# Tuning a nanobody against a Microbacterium antitoxin

The target is an antitoxin Xre/MbcA/ParS-like toxin-binding domain-containing protein from Microbacterium, possibly a single domain of it: MTGENTTTGESPLFGDDAARLGRDIVEQSIAHDIAAVRARLRELWTDPAIDVWLTSPNSHLDGARPIDVLALTGVETVMEAIDVEIAGGSR

The starting binder is a nanobody: QVQLVESGGGVVQPGRSLRLSCAASGFTFRRAFSGWYRQAPGKQRELVARILGDSGITNYADSVKGRFTISRDNSKNTMYLQMNSLKPEDTAVYYCAAEVYFFDRPPKDYWGQGTQVTVSS

Predicted starting complex, target first:
């Protein structure tokens, strides 16, 4: 087993109807975390600047986009990158 | 990067217990669907047990209900399979698997390398 597969919207592992409800919950959780991060960053940046930051590779996240890290691990793991931006004023 | 690492396999006598562990990095089990699959020699891989994120939904194969329990410890980002009352037909390679969600991209499936469980006298 190679350890990963790319899917086209539903996983062959968990693509049944029972998984569909859980998928909606995960997507809602991600949306809530994005909103929380945006609310914190609005004190410093405009919404377009926040969008650029969220979708740009970030060196403090080993080159990952903050929005992807947020989706994968939640807001806590992105907080260090946010704190660096706030403390350094780098943008 | 996403990684899954299984441990806890071994050789045991029928009727005994084992606990498998799956440590994850690069994502949290809270935000993913995950489960245990097994593949016995000459057979196709089959789902044993699964947890669907934070939904509270778990499912088990009929052949393991009442004997196996899936669980996870979010503080250690580790998923477990407690296997009680083991039988020779439980002999297989056990794989940890996860469906991991990304923003604006399709979800992606990841597998561990597998851990051998052998039930024999």
């Amino acid at each position: 087993m190679t350890g990963e597969n790319t899917t086209t919207g539903e996983s062959p592992l968990f693509g049944d109807d029972a998984a569909r409800l859980g998928r909606d919950i995960v997507e809602q959780s991600i949306a809530h975390d994005i909103a929380a991060v945006r609310a914190r960053l609005r004190e410093l940046w405009t919404d377009p600047a926040i969008d650029v930051w969220l979708t740009s590779p970030n060196s403090h996240l080993d080159g990952a986009r903050p929005i992807d890290v947020l989706a994968l691990t939640g807001v806590e793991t992105v907080m260090e990158a946010i704190d660096v931006e706030i403390a350094g004023g780098s943008r | 990067q996403v990684q899954l690492v299984e441990s806890g396999g071994g050789v045991v006598q029928p009727g005994r217990s084992l606990r498998l562990s799956c440590a994850a990095s690069g994502f949290t089990f809270r935000r993913a669907f995950s489960g245990w699959y097994r593949q016995a020699p000459g057979k196709q891989r089959e789902l044993v047990a699964r947890i669907l994120g934070d939904s509270g939904i778990t499912n088990y194969a009929d052949s393991v209900k009442g004997r196996f329990t899936i669980s996870r410890d979010n503080s250690k980002n580790t998923m477990y399979l407690q296997m009680n009352s083991l039988k020779p037909e439980d002999t297989a390679v056990y794989y940890c698997a996860a469906e991991v969600y990304f923003f604006d991209r399709p979800p992606k499936d990841y597998w561990g390398q597998g851990t051998q469980v052998t039930v024999s006298s």

The target site includes a loop carrying Leu13, Phe14 and Asp16, a helical stretch from Ala18 to Ile34, and another around Leu72. Numbering is sequential along each chain and follows no antibody scheme. All structures and outcomes here are computed predictions, with none measured in the laboratory.

Each candidate makes replacements in the working design, the best nanobody so far.

## 1. Positions 52 and 100

What happens on changing Leu52 to Ile and Val100 to Trp?

The candidate is a far poorer predicted binder. Leu52 originally rests against target Ala18 and Ala19, while Val100 grazes target Leu72. No reliable pose emerges, so crowding by tryptophan is only a guess.

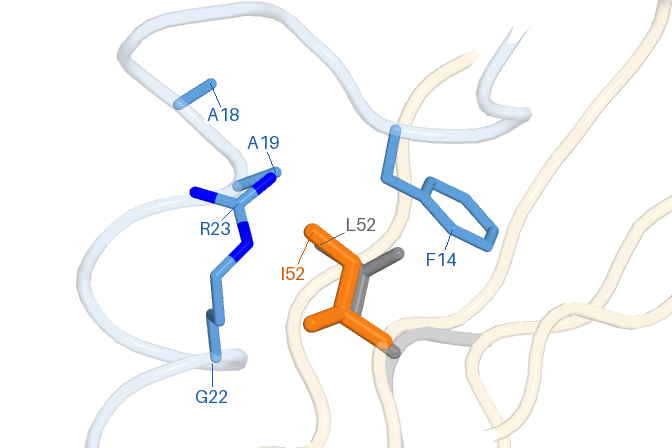
Leu52 to Ile near target Ala18 and Ala19, with the old side chain gray, the new one orange and target residues blue. The close-ups each come from a single predicted structure, whose polar contacts are dashed; the discussion ignores those that don't recur across predictions.

## 2. Positions 105 and 110

How do Arg105 to His and Tyr110 to Asn fare?

They are expected to hurt. Arg105 forms a salt bridge with target Asp68, though near the like-charged target Arg65, and Tyr110 has no stable contact. The new complex is too uncertain to explain the decline.

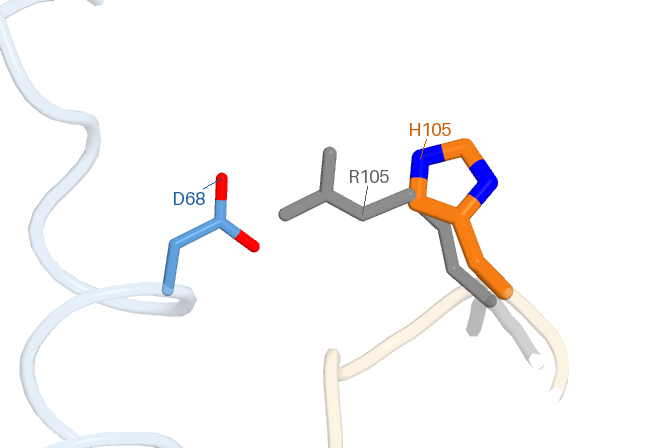
Arg105 to His beside target Asp68.

## 3. Position 33

What does Phe33 to Asn do?

It gives a better predicted binder, which becomes the working design. In CDR1, the first binding loop, phenylalanine lies against target Phe14, Ala19, Gly22 and Arg23. Asparagine still meets target Phe14 and Gly22 and adds a hydrogen bond to the Ala19 backbone, suggesting that a compact amide suits this helix face.

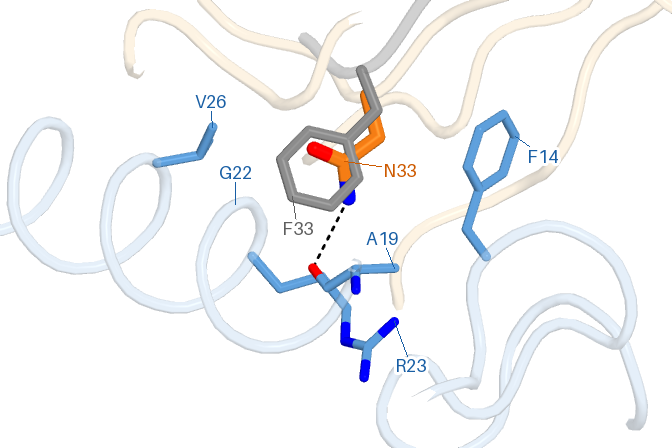
Phe33 to Asn among target Phe14, Ala19, Gly22 and Arg23.

## 4. Positions 99 and 109

What follows from Glu99 to His and Asp109 to Tyr?

This CDR3 pair is expected to hurt. Glu99's salt bridge to target Arg23 disappears, as does Asp109's hydrogen bond to target Ser11, and binder Arg50 loses its bridge to target Asp16. Tyrosine's packing against target Pro12 and Leu13 apparently cannot compensate.

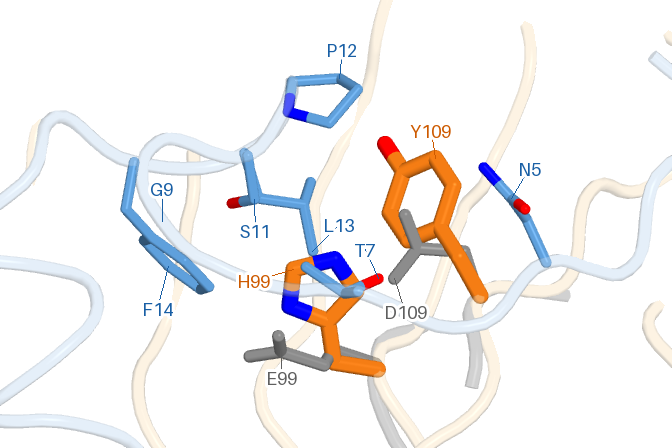
Glu99 to His and Asp109 to Tyr near target Ser11, Pro12 and Leu13.

## 5. Positions 31 and 33

What about Arg31 to Ile with Asn33 to Asp?

The result is a much poorer predicted binder, with no dependable pose. Isoleucine cannot reproduce Arg31's salt bridge to target Asp33 or its hydrogen bond to the target Leu70 backbone. Aspartate's side chain also cannot donate a hydrogen bond to target Ala19, so either replacement could be responsible.

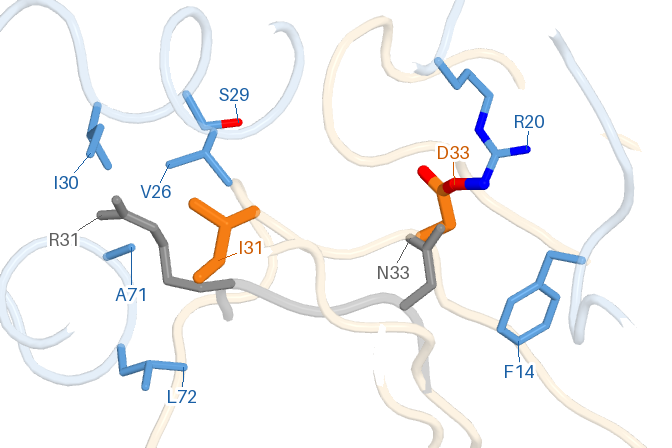
Arg31 to Ile and Asn33 to Asp with target Phe14, Ile30 and Leu72.

## 6. Positions 33 and 101

How does Asn33 to Leu combine with Tyr101 to Asn?

Predicted binding is about unchanged, and the working design stays. Leucine trades the hydrogen bond to target Ala19 for broader packing, while Asn101 only skims the helix where tyrosine covers target Arg23, Val26 and Glu27. Gains and losses may cancel.

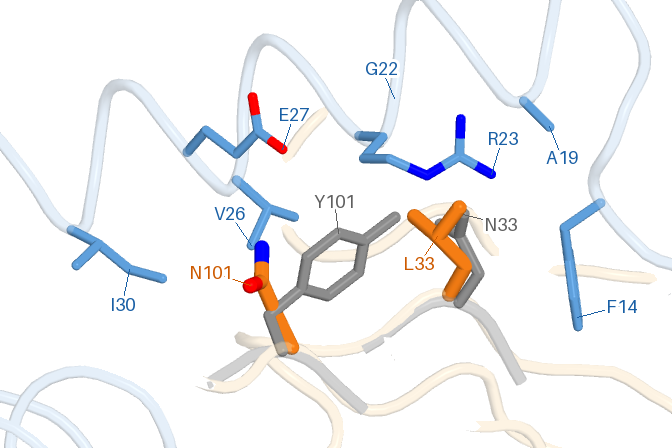
Asn33 to Leu and Tyr101 to Asn along target Ala19, Arg23 and Val26.

## 7. Position 105

What is the effect of Arg105 to Gly?

It is expected to make little difference and is not kept. Arg105 has no stable target contact in this working design, nor does glycine, so the side chain seems dispensable here. Binder Asp104 gains a salt bridge to target Arg65 without evident benefit.

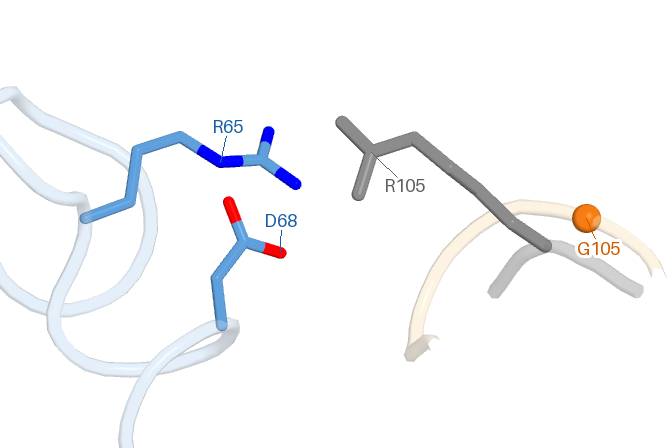
Arg105 to Gly near target Arg65 and Asp68.

## 8. Position 34

Where does Ser34 to Thr lead?

The candidate is a comparable predicted binder, so serine remains. Both residues merely brush target Phe14, which probably leaves the extra methyl group little to do.

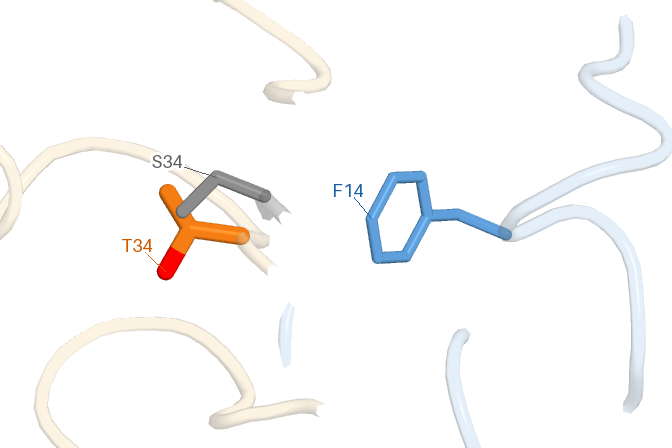
Ser34 to Thr beside target Phe14.

## 9. Positions 27 and 52

What comes of Phe27 to Tyr and Leu52 to Ile?

Together they make a poorer predicted binder. Either ring at 27 rests on target Leu72, but Ile52 loses leucine's packing against target Ala19. Isoleucine branches nearer the backbone and may fit this helix less well, though its effect is not isolated.

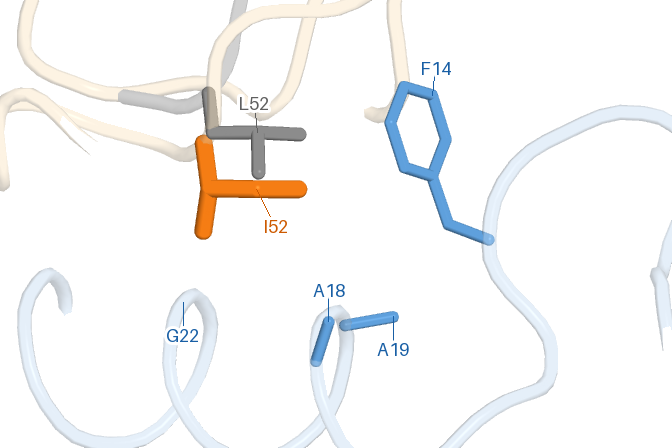
Leu52 to Ile facing target Phe14, Ala18, Ala19 and Gly22.

## 10. Positions 33 and 101

How do Asn33 to Phe and Tyr101 to Asn perform?

The pair is expected to hurt. Packing replaces the hydrogen bond to target Ala19, and Asn101 makes only glancing contacts. Candidate 6 differs only by having leucine at 33 and holds level, which suggests that phenylalanine is too bulky here.

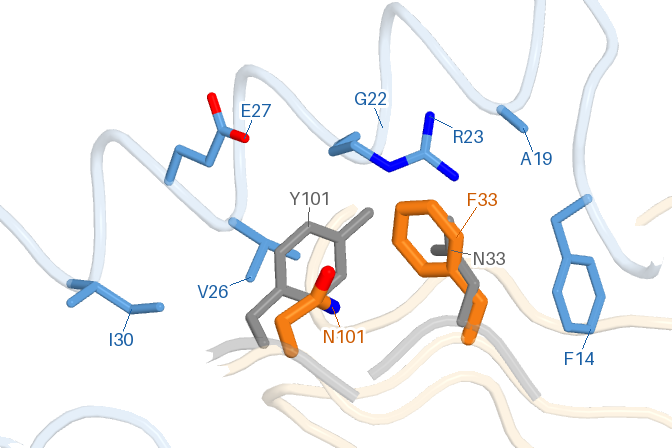
Asn33 to Phe and Tyr101 to Asn near target Phe14, Ala19, Arg23 and Val26.

## 11. Positions 26 and 99

What do Gly26 to Trp and Glu99 to Leu bring?

A poorer predicted binder results. Tryptophan scarcely reaches target Leu72 and Thr73. Leu99 keeps contact with target Phe14 but gives up the salt bridge to target Arg23, and binder Asn33 and Leu52 both lose contacts with target Ala19. Any of these losses could contribute.

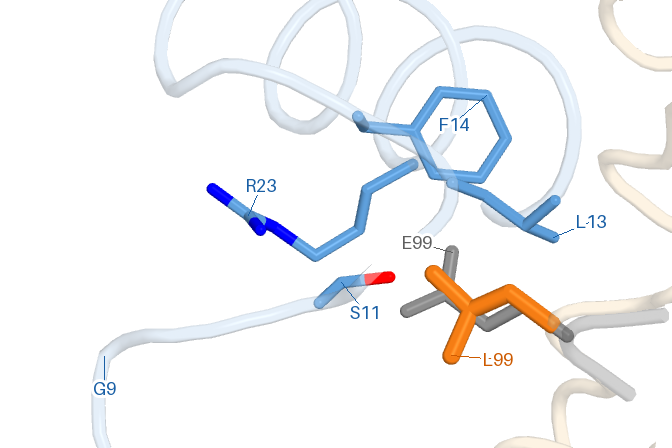
Glu99 to Leu with target Leu13, Phe14 and Arg23.

## 12. Positions 28 and 100

What happens with Thr28 to Ser and Val100 to Leu?

This is a far better predicted binder, and both replacements enter the working design. Ser28 keeps the backbone-to-backbone hydrogen bond with target Leu72 while shedding contact with target Thr73. The longer Leu100 packs against target Leu72, which valine hardly reaches.

That hydrophobic contact is a plausible cause, but neither replacement is tried alone. The gain comes even though binder Glu99 loses its bridge to target Arg23.

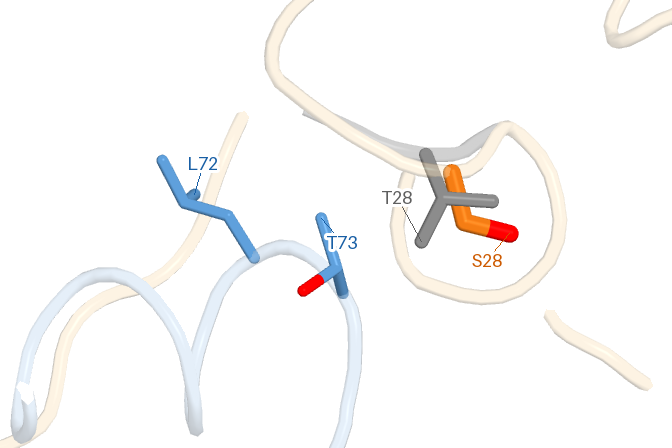
Thr28 to Ser beside target Leu72 and Thr73.

## 13. Positions 102 and 109

How about Phe102 to Tyr and Asp109 to Leu?

They are expected to help, and both are carried forward. Tyr102 retains target Leu72 and adds contact with target Asp68. Leu109 gives up hydrogen bonds to target Asn5 and Ser11 but stays against target Leu13, where a nonpolar partner may fit better. Binder Arg50 also gains a hydrogen bond to that leucine's backbone, and binder Ile57 meets target Leu21.

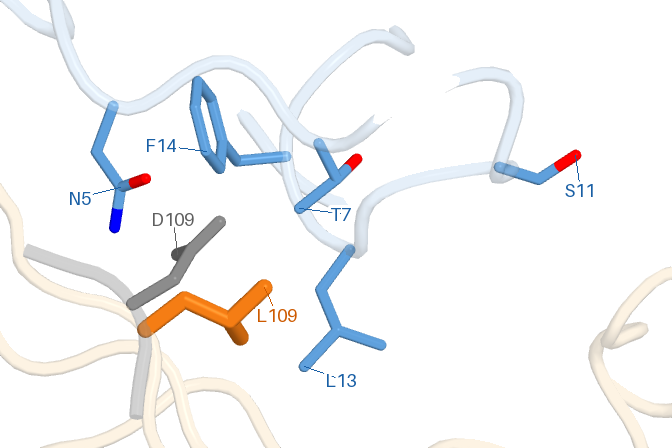
Asp109 to Leu near target Asn5, Ser11 and Leu13.

## 14. Positions 30 and 50

What results from Arg30 to Glu and Arg50 to Asn?

The combination is expected to hurt badly. Position 30 loses only a faint touch on target Val26. In CDR2, Asn50 contacts target Phe14 but lacks arginine's salt bridge to target Asp16 and hydrogen bond to the Leu13 backbone, plausibly the greater loss.

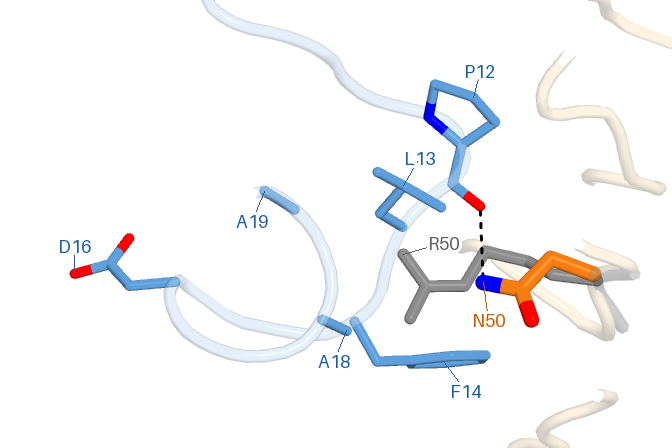
Arg50 to Asn with target Leu13, Phe14 and Asp16.

## 15. Positions 57 and 101

Where do Ile57 to Ser and Tyr101 to Ser leave the design?

It becomes a far poorer predicted binder. Ser57 loses target Leu21, Ser101 only grazes target Arg23 and Val26, and the pose shifts. Removing two packing surfaces at once may unseat the nanobody, even as binder Glu99 regains its bridge to target Arg23.

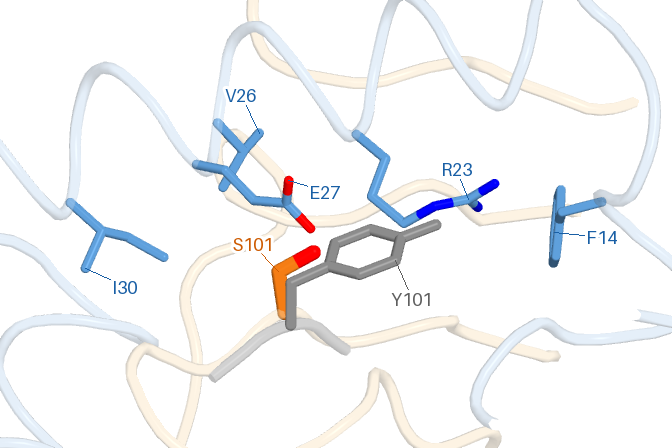
Tyr101 to Ser facing target Arg23, Val26 and Glu27.

## 16. Positions 33 and 35

How do Asn33 to Ser and Gly35 to Leu turn out?

They are expected to hurt greatly. Ser33 loses the hydrogen bond to target Ala19. Leu35 reaches target Phe14, but binder Arg50, Ile57 and Pro107 each lose a contact, so the added bulk may disturb the surrounding fit.

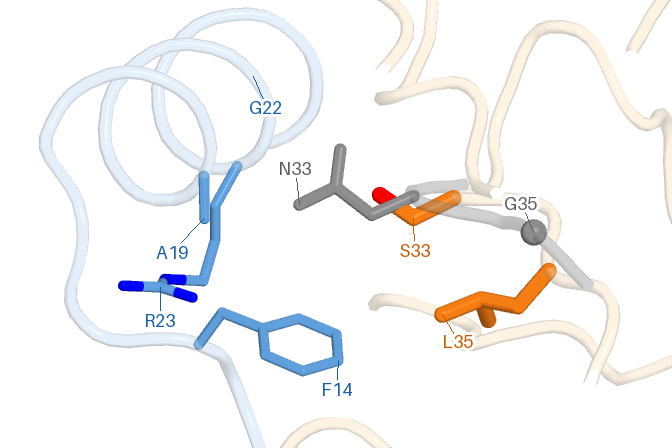
Asn33 to Ser and Gly35 to Leu near target Phe14 and Ala19.

## 17. Positions 31 and 52

What do Arg31 to Lys and Leu52 to Ile do together?

They yield a much poorer predicted binder. Lysine keeps the salt bridge to target Asp33 but hydrogen-bonds to target Ser29 instead of the Leu70 backbone. Ile52 meets target Gly22 in place of Ala18 and Ala19. Shape seems to matter even when charge and hydrophobicity are preserved.

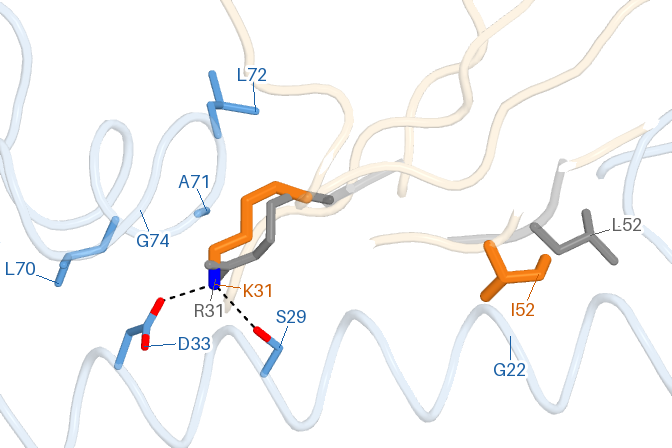
Arg31 to Lys and Leu52 to Ile with target Gly22, Ser29, Asp33 and Leu70.

## The resulting design

Candidate 13 is the best overall and a far better predicted binder than the start. It carries Thr28 to Ser, Phe33 to Asn, Val100 to Leu, Phe102 to Tyr and Asp109 to Leu.

Its sequence is: QVQLVESGGGVVQPGRSLRLSCAASGFSFRRANSGWYRQAPGKQRELVARILGDSGITNYADSVKGRFTISRDNSKNTMYLQMNSLKPEDTAVYYCAAELYYFDRPPKLYWGQGTQVTVSS

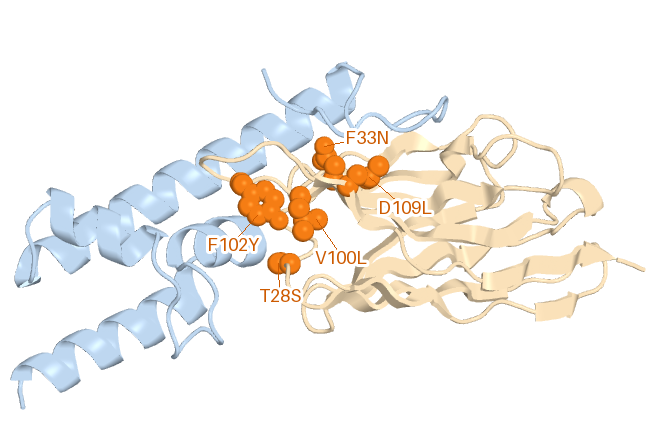
The final complex, with the target pale blue, the binder pale orange and side chains that differ from the start as orange spheres.

## What does this target want from a binder?

The predictions favor nonpolar cover for two target leucines. Binder Phe27, Leu100 and Tyr102 surround Leu72, whose backbone pairs with binder Ser28, while binder Tyr37 and Leu109 cover Leu13. Binder Leu52, Ile57, Tyr101 and Phe103 extend the packing along the helices.

They also favor well-placed polar groups: a small amide at binder position 33 for the target Ala19 backbone, and arginines at 31 and 50, each reaching both a target aspartate and the target backbone. Binder Arg105 appears less important.

The predictions disfavor phenylalanine at binder position 33. On evidence from paired replacements only, they also argue against isoleucine at 52, bulk at 35, replacing Arg31, Arg50 or Glu99, and shrinking 57 and 101 together.